Redesigning a minibinder against ribosomal RNA large subunit methyltransferase H

The target was the bacterial ribosomal RNA large subunit methyltransferase H, with the sequence: MKITILAVGRLKEPHWRAAQREYLERLEHFAKLELRELEEDAQFLAQLPAGAKLVLLDEKAPSIDSEAWAAQVIGEAEMRFGAKGLVFAIGGADGLPEALRALAWKSISFGRATLPHRLARIVLLEQIYRAFTILRGLPYHRGG

The starting minibinder had the sequence: SEERERALRELEARIEGAPALARFILELFESGGSERIIRSLAGALPEDLEDTVEFAREIEEASQ

In silico complex, binder last:
Amino acid sequence: MKITILAVGRLKEPHWRAAQREYLERLEHFAKLELRELEEDAQFLAQLPAGAKLVLLDEKAPSIDSEAWAAQVIGEAEMRFGAKGLVFAIGGADGLPEALRALAWKSISFGRATLPHRLARIVLLEQIYRAFTILRGLPYHRGG
Amino acid sequence: SEERERALRELEARIEGAPALARFILELFESGGSERIIRSLAGALPEDLEDTVEFAREIEEASQ
């Protein structure tokens, strides 16, 4: 399955870049994953991969637990969308463009707190990784 | 102004960011997350705090 992550903002700091790289390396075992850094929110529409299903990371959307990430997001996409894959969009300070909402397959939050763009990106990667470990029966998810 | 409102939202996010990062690191540690990832993120905590203080100074100076 192909996964594209569109995130506004560039990771410059070595510690943040190292964490992101570690997740990307781990995720290569499960999916063809690409992360694209955008300069501003207006660029999302032009950067959407053709045919991929759009998931918005939206603070106002419901949050879901790791089992739901595994079954309802990653697992459903593998079963139904195959090579078309997923695209995740993480907005910047101005939020996601309204035009993306009409295109979204799902909208999900990480809870009520606003996360800095660097952390939101890392949290997304952790959730995707955990979802794959659940689907594959790997010893990672301990109920935390 | 619109620019000021954006800057204040960014400052709020940075202030909330360090506790959120610390909480996430703790959750990773408790759930058996990668030591390399945990170490990398722990290294980011001091930088986030310094960046937040500098950003607050920039806003204060701009708001004279």
């Amino acid at each position: 399955m192909k996964i594209t992550i569109l995130a506004v903002g560039r990771l410059k700091e070595p510690h943040w870049r190292a964490a992101q790289r570690e997740y990307l390396e781990r995720l290569e075992h499960f999916a063809k994953l690409e992360l694209r850094e955008l300069e501003e929110d207006a660029q999302f529409l032009a950067q959407l991969p053709a045919g991929a299903k759009l998931v918005l990371l939206d603070e106002k959307a419901p949050s879901i637990d790791s089992e739901a990430w595994a079954a309802q997001v990653i697992g459903e996409a593998e079963m139904r969308f195959g090579a078309k894959g997923l695209v995740f969009a993480i907005g910047g300070a101005d939020g996601l463009p309204e035009a993306l909402r009409a295109l979204a397959w799902k909208s999900i939050s990480f809870g009520r707190a606003t996360l800095p763009h660097r952390l939101a990106r890392i949290v997304l990667l952790e959730q995707i990784y955990r979802a794959f470990t659940i689907l594959r029966g790997l010893p990672y998810h301990r109920g935390g | 102004s619109e620019e000021r409102e954006r800057a204040l939202r960014e400052l709020e996010a940075r202030i909330e960011g360090a506790p959120a990062l610390a909480r996430f690191i703790l959750e990773l540690f408790e759930s058996g997350g990668s030591e390399r990832i945990i170490r990398s993120l722990a290294g980011a905590l001091p930088e986030d705090l310094e960046d937040t203080v500098e950003f607050a100074r920039e806003i204060e100076e701009a708001s004279q």

All structures and effects on binding described here were computed by a prediction model rather than measured in a laboratory.

The first candidate made the replacements A13L+L21M+F24Y in the binder's first helix, and its predicted affinity diminished versus the starting design. Neither design had a dependable modelled position on the target, so contacts could not explain why a larger residue at 13, a more flexible one at 21 and an added hydroxyl at 24 together did harm. The starting design remained the incumbent, the best design so far.

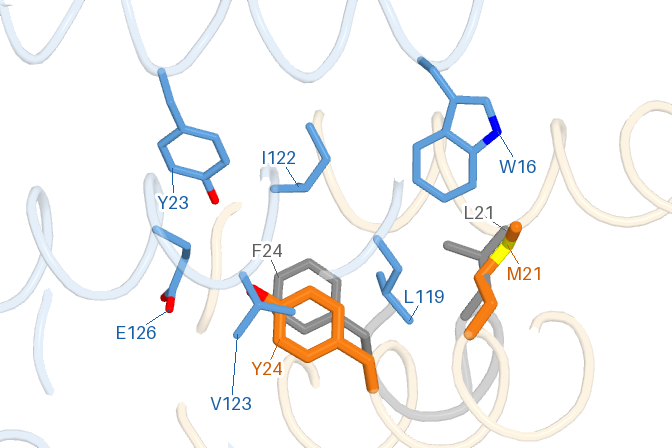
Binder replacements F24Y and L21M, with old side chains in gray, new ones in orange, and target residues including W16, L119, I122 and E126 in blue. The close-ups each come from a single predicted structure, whose polar contacts are dashed; the text counts only contacts that most of the models share.

R6K+A13E+E47D, spread over both binder helices, was evaluated for its effect on binding, and the prediction was neutral. Two replacements conserved charge, while A13E added an acid. The binder still found no settled placement, and the replacements were dropped.

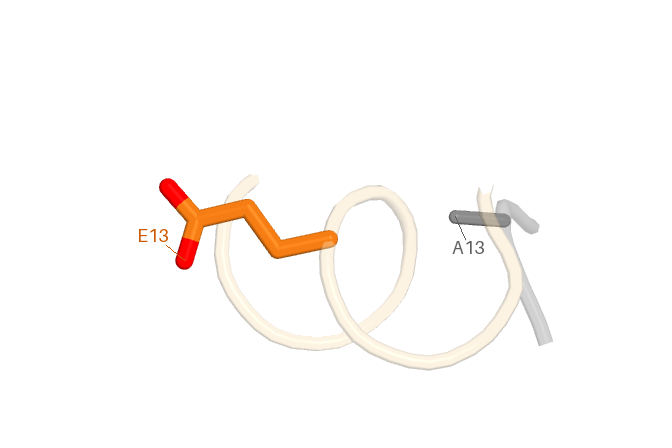
A13E, with the old binder laid onto the new pose and no target residue near enough to draw.

Where S31A+I37L+L41V was made, predicted affinity slipped. This candidate removed a hydroxyl from the first helix and reshaped two hydrophobic side chains in the second. With its placement unresolved, the loss could not be traced to any contact.

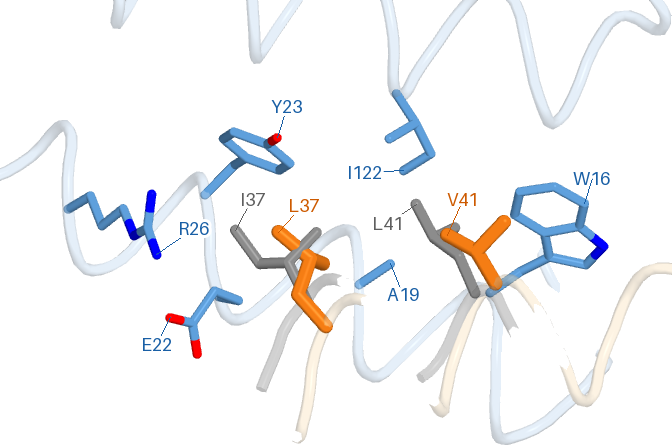
I37L and L41V near target W16, A19, E22, Y23, R26 and I122.

With L41F alone, predicted affinity fell below that of the incumbent. An aromatic ring may have suited this second-helix position less well than leucine, although there was no reliable complex to show why.

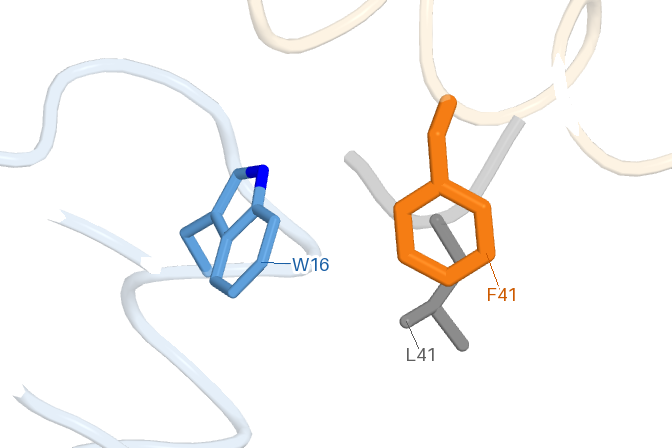
L41F beside target W16, with the old binder laid onto the new pose.

S31R was assessed next, and the computed effect on binding was neutral. A long, positively charged side chain at the end of the first helix was not enough to give the binder a definite site, and serine stayed.

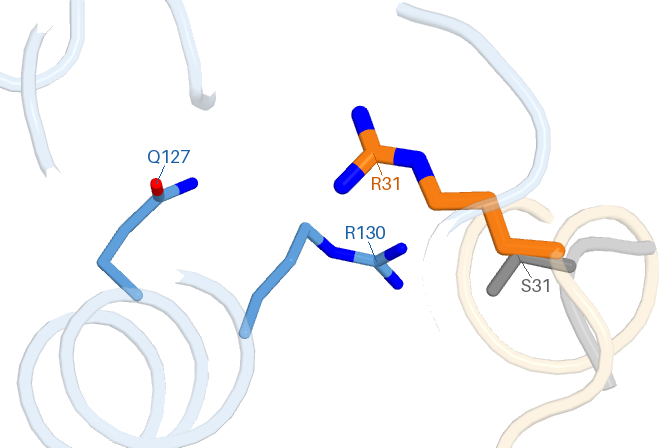
S31R with target Q127 and R130.

When A20I+L28F+G33Q was introduced, modelled affinity declined. The candidate added hydrophobic bulk to the first helix and replaced a flexible glycine in the loop between the helices. Its position remained uncertain, and no single replacement could be blamed.

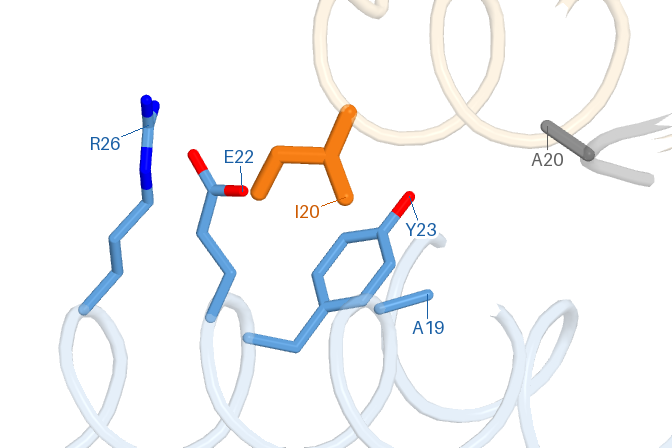
A20I near target A19, E22, Y23 and R26, with the old binder laid onto the new pose.

A13S+A20L+S40A had lower predicted affinity than the incumbent. As in the previous candidate, a larger hydrophobic residue at binder position 20 accompanied a loss, but other replacements came with it and no trustworthy contacts were available. The starting design was kept.

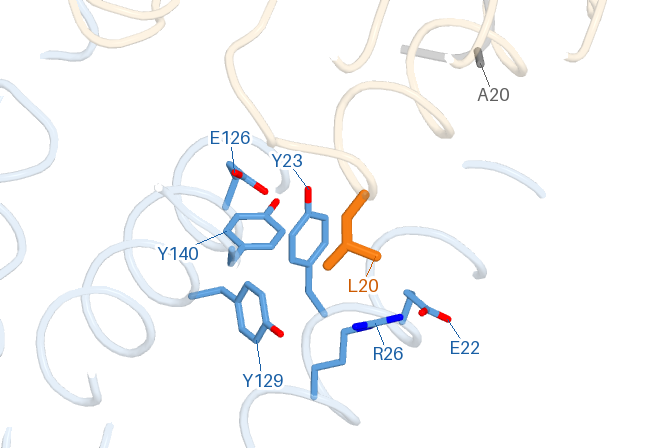
A20L near target residues including Y23, R26, E126 and Y140, with the old binder laid onto the new pose.

D48E, in the second helix, was evaluated, and the predicted effect on binding was strongly favorable. The binder now took up a well-defined position, with its E48 lying against target W16 and forming a salt bridge to target R118. Glutamate has the same charge as aspartate but is one methylene longer. That extra reach plausibly let the carboxylate meet the arginine while the side chain rested on the tryptophan ring. This candidate became the incumbent.

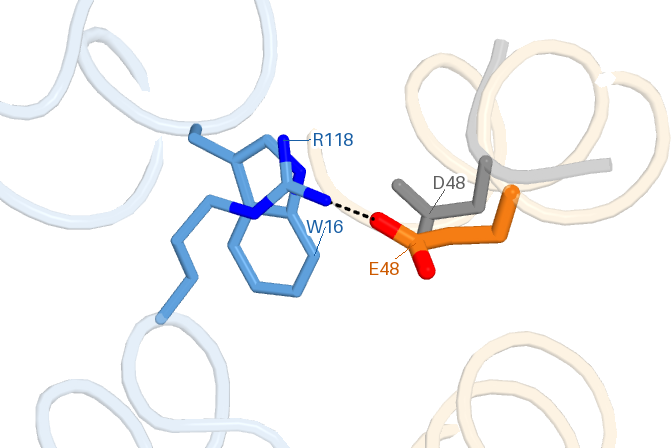
D48E with target W16 and R118.

Where S34N+S40A+G43F was added, predicted affinity climbed. In the second helix, G43 had only grazed target H15, whereas F43 packed against it, and A40 kept the contact that serine had made with target A18 and A19. In the loop, N34 lay against target R26, to which S34 had hydrogen-bonded. Elsewhere, binder L21 gained contact with target L119, while binder E47 lost its packing against target E13 and binder D51 its salt bridge to target R118.

An aromatic ring against histidine and a nonpolar residue opposite alanines were both reasonable sources of the gain, but neither was tested alone. All three replacements were carried forward.

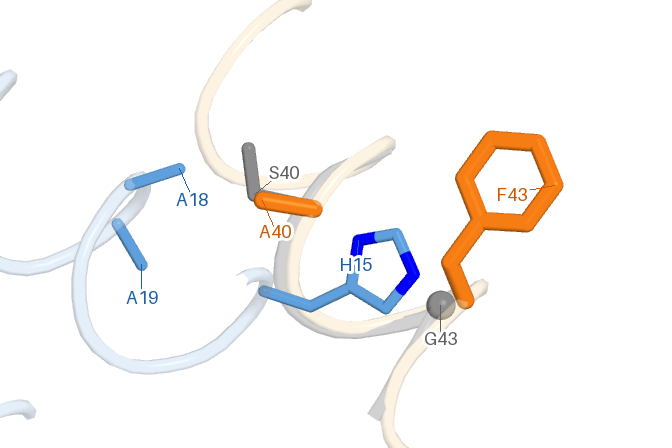
S40A and G43F with target H15, A18 and A19.

With L26I+A42L+P46A, predicted affinity improved over the incumbent. None of these binder positions touched the target consistently, before or after, so contacts did not explain the result. Proline lacks the backbone amide hydrogen used in helical hydrogen bonding, and its removal may have steadied the second helix, although the other replacements could equally have contributed. All three were kept.

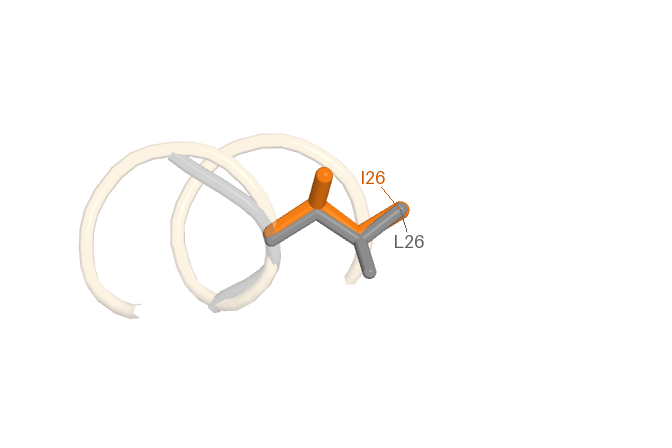
L26I, with no target residue near enough to draw.

A20P+G32L+A44R was examined for its effect on binding, and the prediction was strongly unfavorable. The binder no longer had a defined placement. In the incumbent, A20 had lightly touched target L115, P116 and L119, loop residue G32 had brushed target Y140 and H141, and A44 had sat against target W16. Proline could have distorted the first helix, leucine could have restricted the loop, and arginine could have crowded the tryptophan. These possibilities were not separated, and the candidate was discarded.

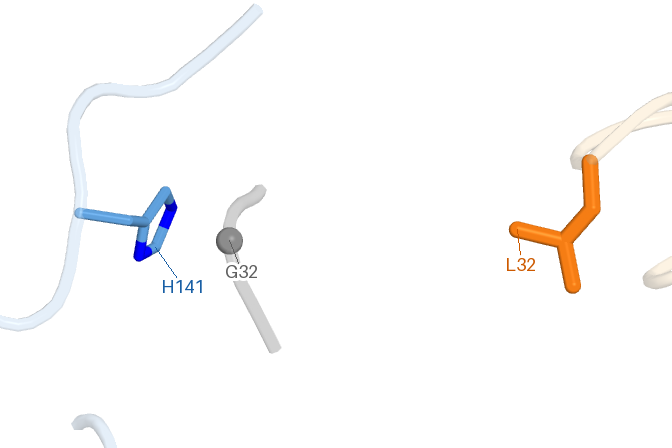
G32L near target H141, with the candidate laid onto the earlier design's pose.

When L41Q+F43W+E48K was made in the second helix, expected affinity dropped sharply, and the modelled complex became unreliable. Binder L41 had occupied a hydrophobic patch formed by target W16, A19 and I122, where a polar glutamine was probably a poor fit. Binder E48 had hydrogen-bonded to target W16 and paired with target R118, so lysine would have exchanged an attraction for a repulsion. F43W also enlarged the ring that had rested on target H15. The share of each in the loss was unknown.

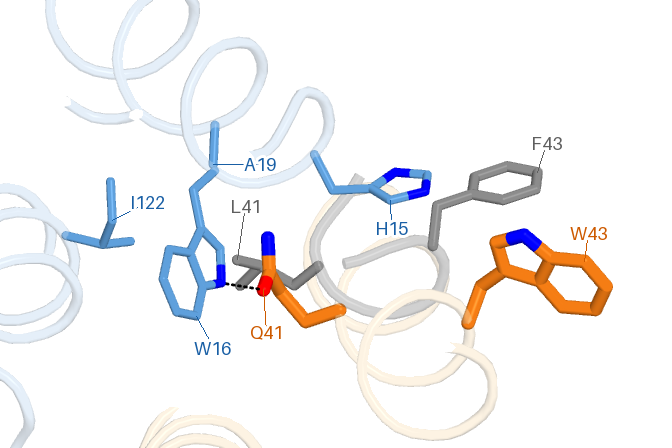
L41Q and F43W with target H15, W16, A19 and I122.

P19E+E27R+S31R, all in the first helix, raised predicted affinity above that of the incumbent. Positions 19 and 27 made no lasting target contact in either design. Binder S31 had hydrogen-bonded to target R130, and R31 packed against that residue and made a hydrogen bond involving the backbone, despite bringing two positive charges close together.

S31R alone had been neutral earlier, though in a binder with no settled site. The gain might therefore have come from the new packing, from removing another helical proline, or from the altered surface charges. This candidate became the incumbent.

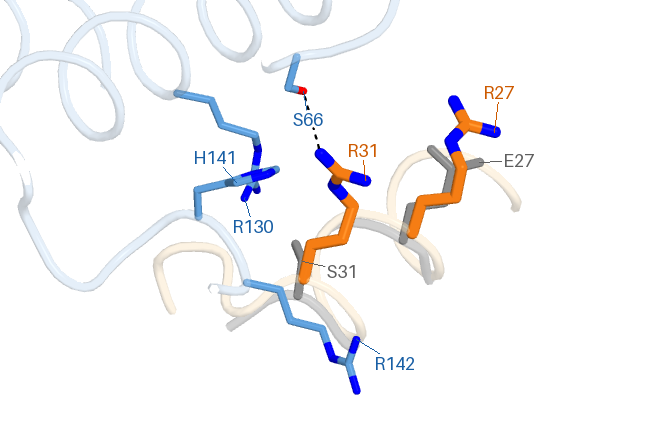
S31R and E27R with target S66, R130, H141 and R142.

G33Q was then evaluated by itself, and the predicted effect on binding was neutral. The loop glycine had scarcely reached target Y140, whereas glutamine packed against it and hydrogen-bonded to target Y23, E126 and Y140. Binder R31 also gained a salt bridge to target E126 and contact with target Y140. The cost of stripping water from polar groups and ordering a flexible side chain may have offset these additions. A richer set of contacts did not make a better design, and G33 stayed.

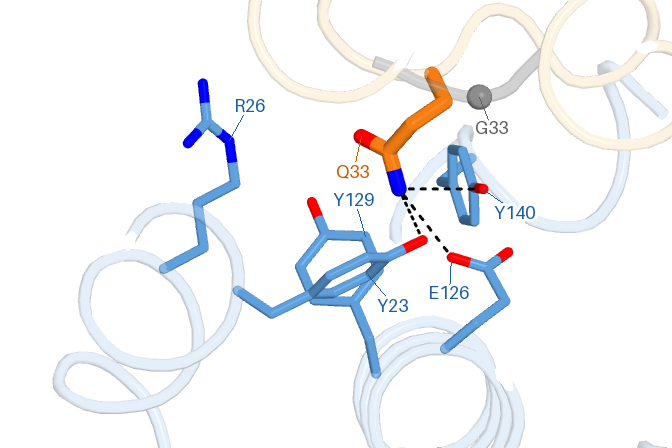
G33Q with target Y23, R26, E126, Y129 and Y140.

Where A40L was made, modelled affinity was preserved. Leucine lay against target A18 and A19 just as alanine had, and binder R36 was no longer close to the like charge of target R26. This second-helix position apparently had room for a larger side chain without benefiting from it, and the incumbent was unchanged.

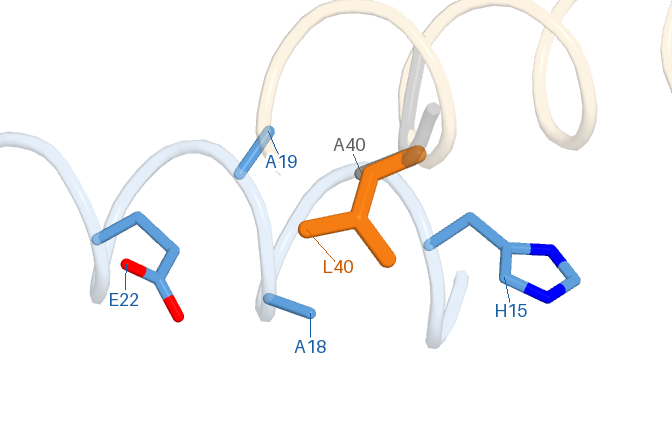
A40L with target H15, A18, A19 and E22.

For F24N+G32F+N34Q, predicted affinity was greatly diminished, and the binder lost its defined position. F24, in the first helix, had covered target L119, I122, V123 and E126, a largely hydrophobic surface that a small, polar asparagine would be unlikely to complement. In the loop, N34 had by this stage both packed against and hydrogen-bonded to target R26, and lengthening it may have disturbed that fit. G32 had only skimmed target Y140, yet both candidates that gave it a bulky side chain fared far worse, so the loss could not be assigned to F24N alone.

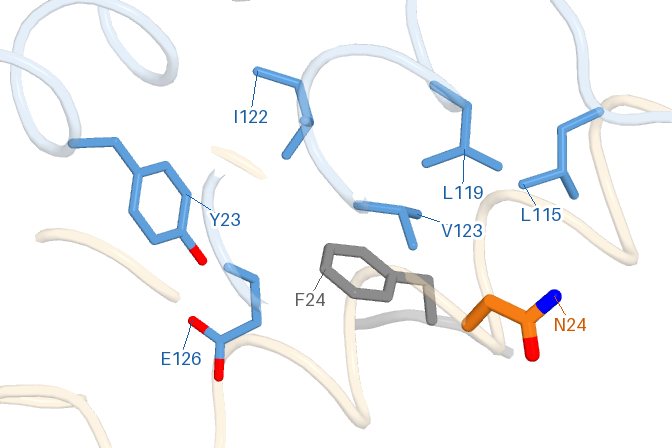
F24N near target residues including L119, I122, V123 and E126, with the candidate laid onto the earlier design's pose.

I37A+A40M+F43L, along the second helix, was assessed, and the computed effect on binding was strongly unfavorable. Binder I37 had packed against target E22 and Y23, but alanine reached only Y23. Binder M40 still met target A18 and A19, and L43 still met target H15. Because position 40 had tolerated leucine, the smaller side chain at 37 and the loss of the aromatic ring at 43 were the likelier causes, although neither was isolated.

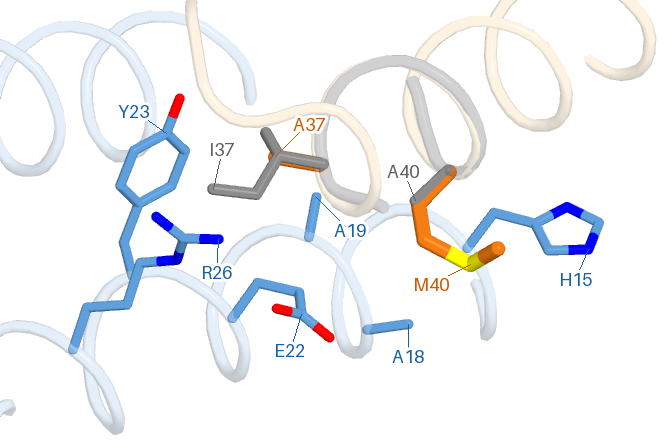
A40M and I37A with target H15, A18, A19, E22, Y23 and R26.

With R36K in the second helix, predicted affinity held about level. Arginine had packed against target E22 and formed a salt bridge with it, while also lying near the positive charge of target R26. Lysine kept the packing but lost both the attraction and the repulsion, which may have roughly cancelled. The replacement was not adopted.

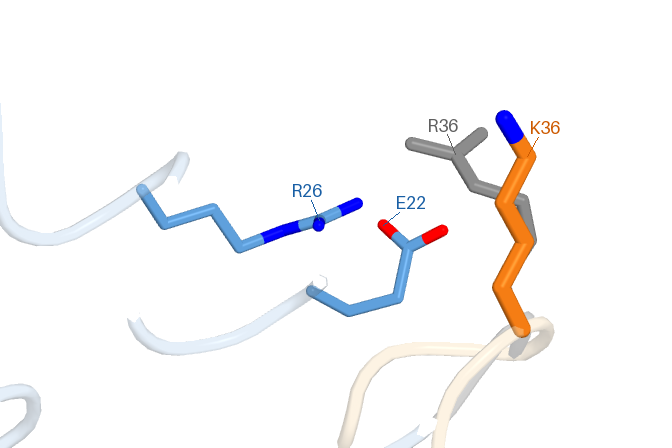
R36K with target E22 and R26.

The best design overall thus carried P19E+L26I+E27R+S31R+S34N+S40A+A42L+G43F+P46A+D48E. It had a confidently modelled interface and was predicted to bind far better than the starting design. Its sequence was: SEERERALRELEARIEGAEALARFIIRLFERGGNERIIRALLFALAEELEDTVEFAREIEEASQ

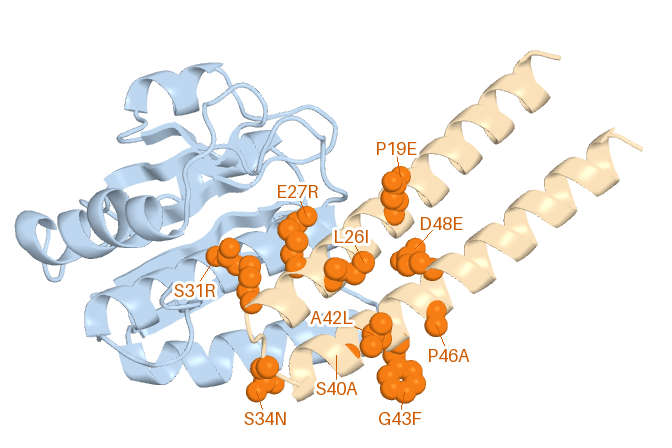
The whole final complex, with the target in pale blue, the binder in pale orange, and side chains that differ from the start as orange spheres.

The predictions favored a binder that laid nonpolar side chains from both helices across the target's helical surface. From the first helix, L21 met target W16 and L119, F24 covered the patch around target I122 and V123, and L28 rested on target E126. From the second, I37 met target E22 and Y23, L41 met target W16, A19 and I122, F43 lay on target H15, and the small A44 sat against target W16. Either alanine or leucine served at binder position 40.

The clearest single preference was for glutamate at binder position 48, within reach of target W16 and R118. Binder R31 against target R130 and binder N34 against target R26 added polar contacts, although each was adopted as part of a group, and either arginine or lysine served at binder position 36. Removing helical prolines at 19 and 46 also accompanied predicted gains.

The predictions argued against polar residues at binder positions 24 and 41, a positive charge at 48, smaller side chains at 37 and 43, bulk at 32 and 44, and proline at 20, with the caution that these came from combined replacements. Every candidate that replaced binder L41 fared worse, and extra hydrogen bonds from binder position 33 brought no predicted benefit.